Our target is an ADP ribosyltransferase domain-containing protein from Lactobacillus: MAISKYTSSDSYKINAALRHGEELDDDMKNLQYYLDSALTKLPKYDGDKPLQRDYFFTPDGAMEFMQQFTDGDEFMDKAYISSSKGHYGEGTEQVHVTIVKSETGRDISKYNSDEKEVLFARNTKFRVSNIKLGDDDIWYMDWSEIVE

We start from this 76-residue helical minibinder: GVAPWMKRMLRKVLKRVRRLSKESKEKAAAYLRRFERKAGRLGKEQGIPTELLILMRNASPETIEEVIRELEKITA

The predicted pose of the binder on its target:
Amino acid sequence: MAISKYTSSDSYKINAALRHGEELDDDMKNLQYYLDSALTKLPKYDGDKPLQRDYFFTPDGAMEFMQQFTDGDEFMDKAYISSSKGHYGEGTEQVHVTIVKSETGRDISKYNSDEKEVLFARNTKFRVSNIKLGDDDIWYMDWSEIVE
Amino acid sequence: GVAPWMKRMLRKVLKRVRRLSKESKEKAAAYLRRFERKAGRLGKEQGIPTELLILMRNASPETIEEVIRELEKITA
């Protein structure tokens, strides 16, 4: 139920609210509660392939987004982080993240056949490395999950 | 109108959809649905017509040719 709701339509709304510290409405509070619970029960992604996360921004928005990251630094995302076992941005993204180490990501691909999704819970921490602007005008970086 | 950089992005999308559609209409449709899910809000902000975004969101093997035609119009 909760994972299916997240994968079908509601991920944008809940994630925007979480990242901006906004009050969740009752439906989103319920989604958060049950999603957090469900994620603890699903098998962790244990595959050898790095995960992919693509961002779609305006070119100026991508530059602004990248300002928050410094090579070697840690960051934490307050929202859920969606990632993919496959790759589907294929040069249409403005930021391409390779998650090179996943410790707590959960494979939710059975809940939406359009996606090969691995989902990270709220407040997951990563260390950033290999920041670069490619010749294709796409920003690249690697994220490695930190578990404390 | 559609912002120039977004037209360039949509040309890449069109090329990808054409390639995928030759392989499998379902793969092309799934790609369009994924693109709209990920980039649809940005696309709307950058001038993509709502009607085209709805076509992408609901893309299917049966509608893929219509979506291709609309992409061709907007990227001309």

The site is built largely from target loops. One side presents F56, F57, T58 and P59, with Y88 and T92 nearby, while the other carries the acidic D114, E115 and E117, next to T7. The binder meets this surface with its first two helices. Every structure and binding outcome we will see is computed, and none is measured.

## Positions 33, 37 and 38

With R33Y+R37K+K38W, the binder is predicted to bind less readily than the starting design, our first parent sequence. In the parent, R33 forms a salt bridge with the target's D114, R37 with E115 and E117, and K38 lies against F56 and Y88. The candidate has no reliable pose. Removing positive charge beside an acidic patch may hurt, but we cannot separate the edits.

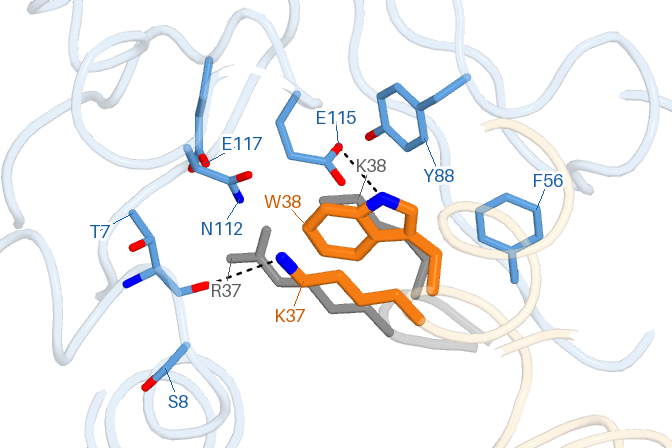
R37K and K38W near the target's T7, F56, Y88, E115 and E117, with old side chains gray, new ones orange and target residues blue. Throughout, dashed lines are the polar contacts of just the one model drawn; a bond that most other predictions lack is treated as absent in the text.

## Position 38

For K38R, predicted binding improves on the parent sequence. Like lysine, arginine rests against the target's F56 and Y88, and it adds a salt bridge to E115. Its broad, charged tip plausibly suits a spot where aromatic and acidic residues meet. We carry K38R forward.

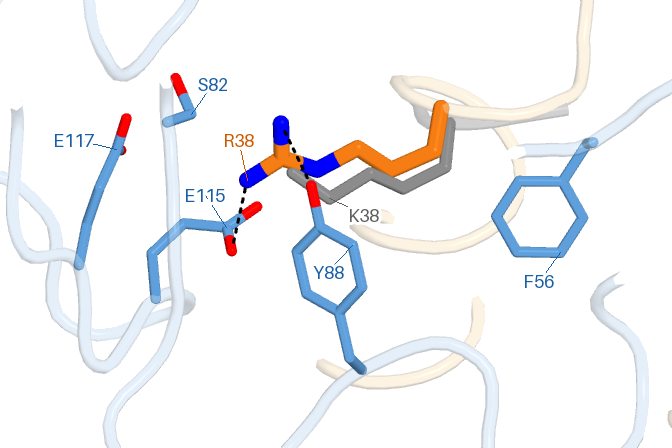
K38R with the target's F56, Y88 and E115.

## Positions 12, 34 and 37

K12H+R34H+R37L is expected to weaken the complex greatly. In the parent sequence, K12, R34 and R37 hydrogen-bond to the target backbone at G91, D114 and T7 respectively, and R37 also pairs with E115 and E117. Without these long, basic side chains no dependable pose emerges, though we cannot blame any single edit.

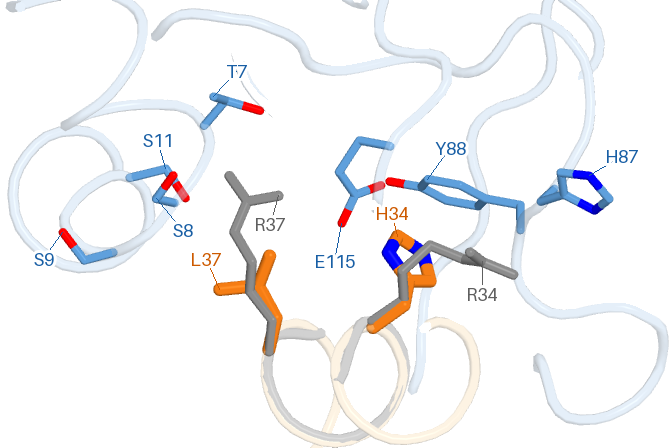
R34H and R37L, overlaid on the parent's pose, near the target's T7, H87, Y88 and E115.

## Position 25

K25D is beneficial for predicted binding. Neither lysine nor aspartate keeps a lasting contact with the target from this spot in the binder's second helix, so the contacts do not explain the gain. K25D joins the parent sequence.

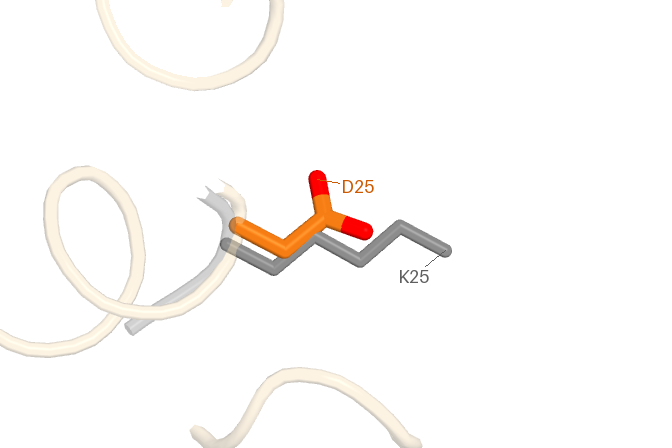
K25D, with no target residue close enough to draw.

## Positions 6 and 43

In the modelled complex, M6L+G43L binds more favorably than the parent sequence. Neither position holds on to the target, before or after. Leucine favors a helix more than glycine does, so the binder's second helix may be steadier, but that is an inference. We keep both edits.

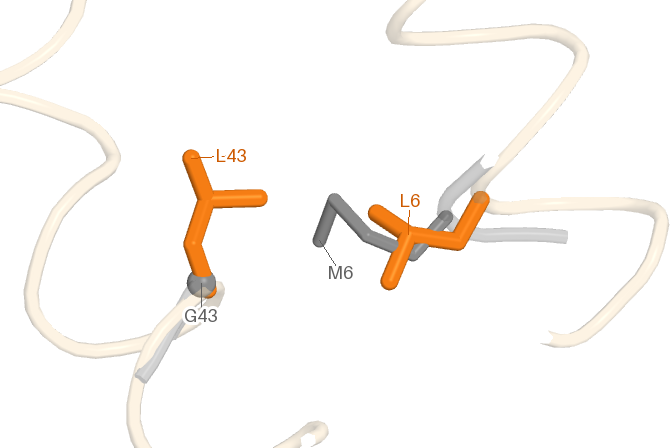
M6L and G43L, with no target residue close enough to draw.

## Position 69

With R69K, the binder is predicted to bind about as before. This conservative swap lies in its fourth helix, where neither residue engages the target. The parent sequence keeps R69.

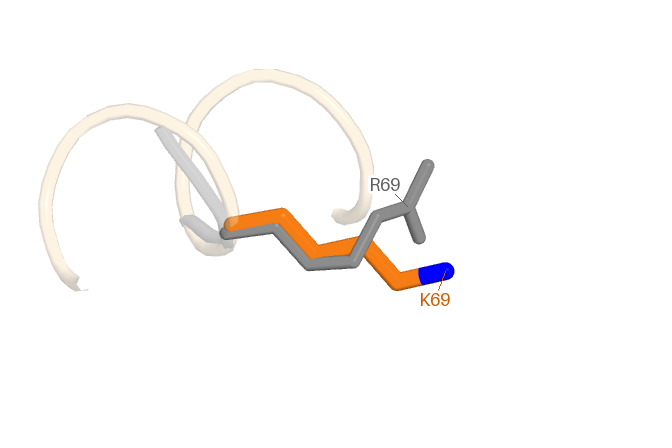
R69K, with no target residue close enough to draw.

## Position 35

For F35H, predicted binding deteriorates. The binder's phenylalanine packs against the target's F56, whereas histidine gives that up and hydrogen-bonds to T92. Elsewhere, R34 and R37 lose bonds to the target backbone. A polar contact seems a poor exchange for nonpolar packing here, and F35 stays.

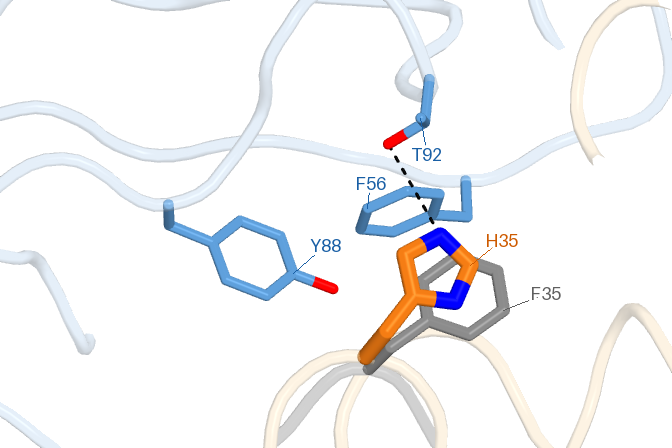
F35H with the target's F56, Y88 and T92.

## Positions 34, 37 and 46

R34N+R37K+Q46M is expected to weaken the complex. N34 still touches the target's Y88 and E115 but lets go of D114. K37 retains the T7 backbone bond and the E115 salt bridge, yet loses Y6 and E117. Position 46 only grazes T58 either way. Lysine seems unable to span as many partners as arginine, although the edits are not isolated. We keep none of them.

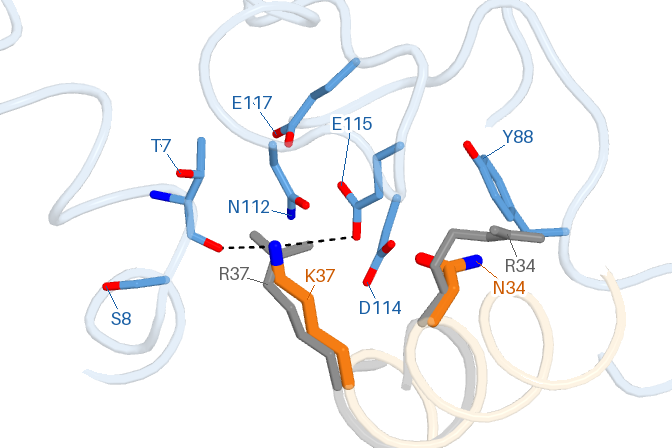
R34N and R37K with the target's T7, Y88, D114, E115 and E117.

## Position 37

R37N alone is harmful to predicted binding. Arginine ties the target's Y6 and T7 backbone to the carboxylates of E115 and E117, while the short, neutral asparagine merely brushes E115. With the edit isolated, we can more safely infer that this position needs reach and positive charge. R37 stays.

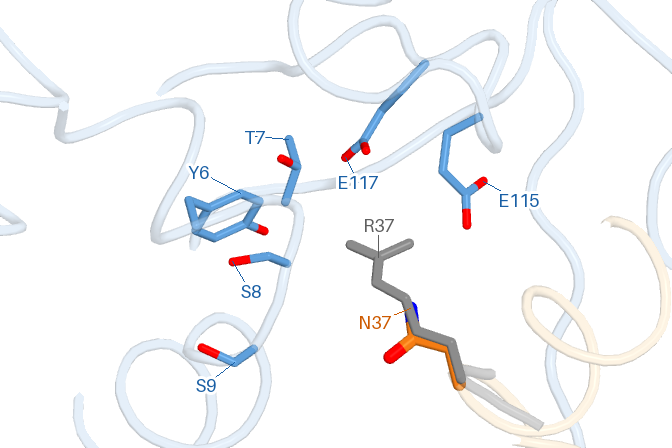
R37N with the target's Y6, T7, E115 and E117.

## Position 42, aspartate

In the modelled complex, L42D binds far less favorably than the parent sequence. The binder's leucine sits against the target's F56 and F57, and with aspartate there is no trustworthy pose. Burying a charge against aromatic rings is probably costly, and we discard the edit.

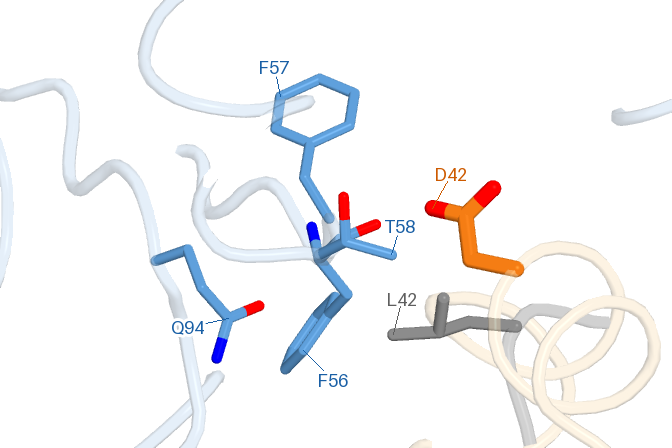
L42D with the target's F56, F57 and T58.

## Position 42, tyrosine

With L42Y, the binder is predicted to bind far less readily. Tyrosine still packs against the target's F56 and F57, and even adds hydrogen bonds to the backbone of F57 and T58. Meanwhile, the binder's R34 and R37 lose backbone bonds across the site. The contacts do not fully explain so large a drop, but both substitutions suggest a spot suited to a nonpolar side chain of leucine's size. L42 stays.

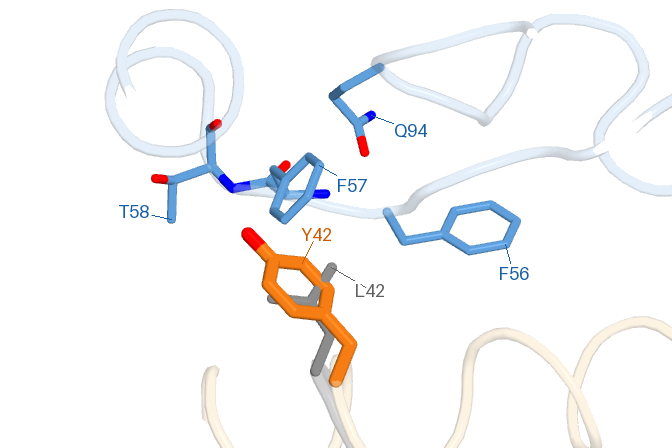
L42Y with the target's F56, F57 and T58.

## Positions 30 and 69

For A30R+R69K, predicted binding is essentially unchanged. Alanine hardly reaches the target's D114, while arginine packs against it and forms a salt bridge. But the binder's R34 loses its bond to the D114 backbone, so one contact may simply replace another. K69 again makes no lasting contact, and the parent sequence stands.

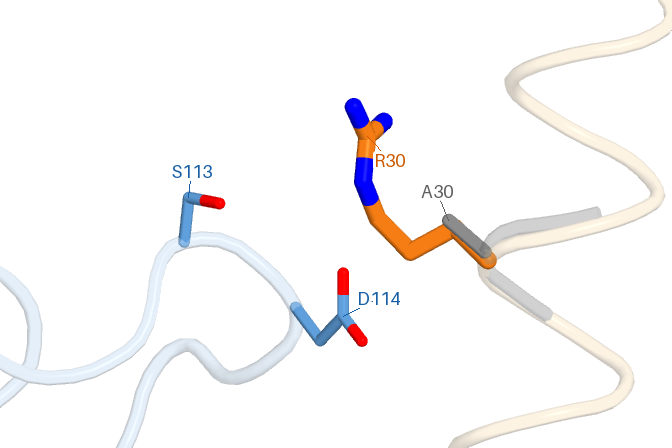
A30R with the target's S113 and D114.

## Position 41

R41V is expected to leave the complex about as strong as it is. Valine preserves packing against the target's Y12 but gives up arginine's salt bridge with D10, which suggests that this bridge contributes little. With no gain, we retain R41.

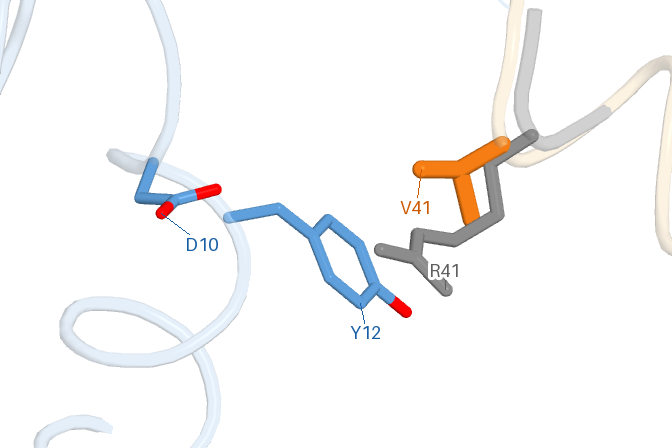
R41V with the target's D10 and Y12.

## Positions 30, 34 and 53

A30M+R34S+L53I is beneficial for predicted binding. M30 lightly touches the target's S113 and D114. S34 trades arginine's contacts with Y88 and D114 for a hydrogen bond to E115, and position 53 remains off the interface.

Other binder residues adjust: M9 gains contact with F56, R33 packs against D114, and R38 moves from E115 to D54, while R37 loses its bond to Y6. A smaller residue at 34 may give its neighbors room, but the credit belongs to the set. All three edits enter the parent sequence.

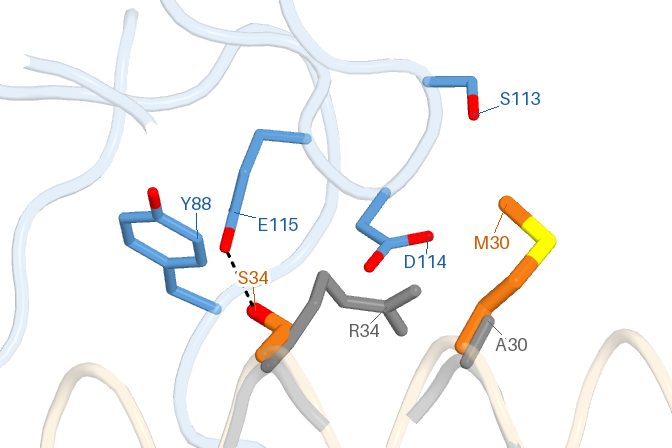
A30M and R34S with the target's Y88, S113, D114 and E115.

## Position 46

In the modelled complex, Q46K binds far less favorably than the parent sequence. Both side chains lie against the target's T58, and elsewhere the binder's R38 stops packing against D54. A charge may be unwelcome beside T58, but these small changes hardly account for the size of the loss. Q46 stays.

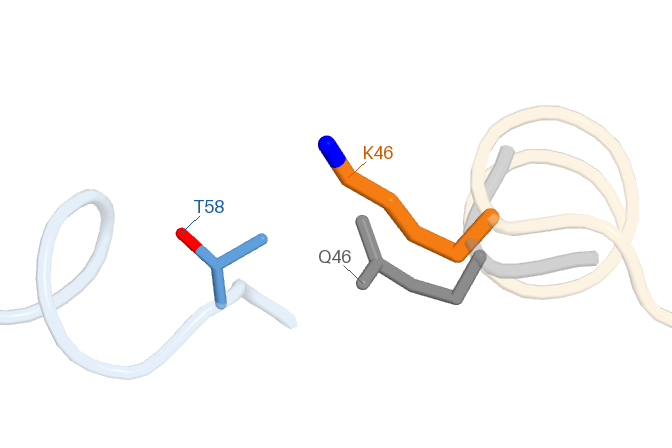
Q46K with the target's T58.

## Position 5

With W5I, the binder is predicted to bind far less readily. Tryptophan, in the binder's first helix, covers the target's T58 and P59, and the isoleucine candidate finds no convincing pose. Hydrophobicity alone seems insufficient, as a broad ring can stack on proline in a way a branched chain cannot. We keep W5.

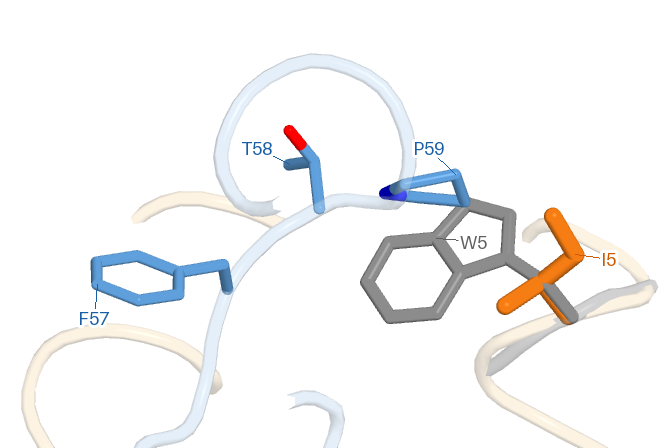
W5I, overlaid on the parent's pose, near the target's F57, T58 and P59.

## Positions 35, 37 and 38

For F35I+R37L+R38A, predicted binding deteriorates sharply. I35 only skims the target's F56. L37 loses the bonds to T7 and the salt bridges to E115 and E117. A38 still touches F56 but loses Y88 and the salt bridge that R38 now makes with D54. The binder's R33 and S34 also release their partners. Much of the polar network is gone, which likely explains the drop, and we discard the set.

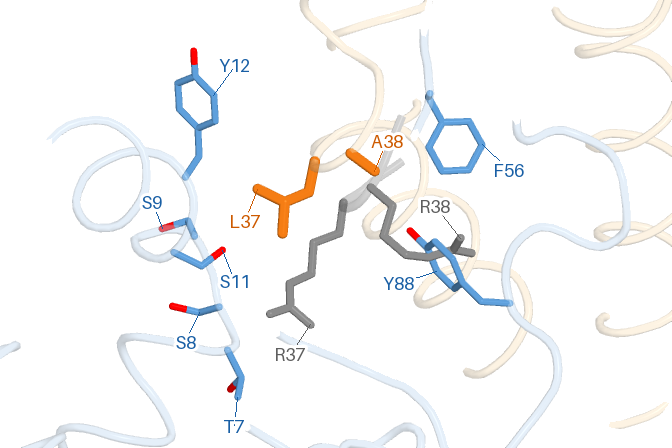
R37L and R38A with the target's T7, Y12, F56 and Y88.

## Positions 30, 34 and 38

M30A+S34R+R38K, which restores three starting residues, is expected to weaken the complex. R34 regains the target's Y88 and D114, but serine's hydrogen bond to E115 disappears, and A30 makes no lasting contact. K38 holds only F56, losing D54 and Y88. This agrees with the earlier preference for arginine at 38, without isolating it. The parent sequence stands.

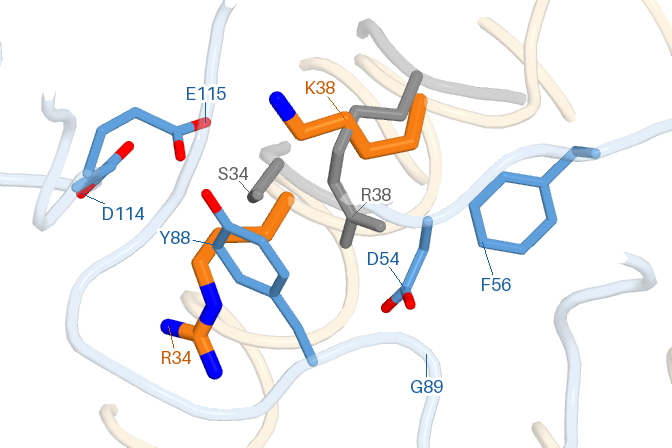
S34R and R38K with the target's D54, F56, Y88, D114 and E115.

## The design and its target

Our best design carries M6L+K25D+A30M+R34S+K38R+G43L+L53I. It has a confidently modelled interface and is predicted to bind far better than the start.

Here is its sequence: GVAPWLKRMLRKVLKRVRRLSKESDEKAAMYLRSFERRAGRLLKEQGIPTELIILMRNASPETIEEVIRELEKITA

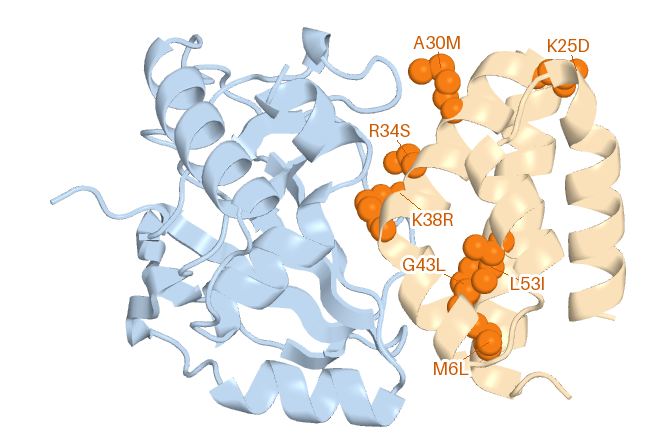
The final complex, with the target pale blue, the binder pale orange and side chains that differ from the start as orange spheres.

So what does this target want? The predictions favor nonpolar cover over its F56 to P59 stretch: a broad aromatic ring at binder position 5, phenylalanine at 35 and leucine at 42, with neutral glutamine at 46 beside T58.

Facing the acidic residues, they favor arginine at binder position 37, linking the target's T7 to E115 and E117, and at 38, lying on F56 and Y88 within reach of a carboxylate. The binder's R33 pairs with D114 and its K12 bonds to the G91 backbone, though neither is tested alone. Serine at 34 is favored together with M30 and I53, while positions 41 and 69 tolerate the swaps tried.

The predictions argue against shortening or neutralizing R37, shrinking W5, putting charge at 42 or 46, and placing polar rings at 35 or 42. An extra hydrogen bond or salt bridge is no guarantee of a predicted gain, and it appears to help most when the existing packing is preserved.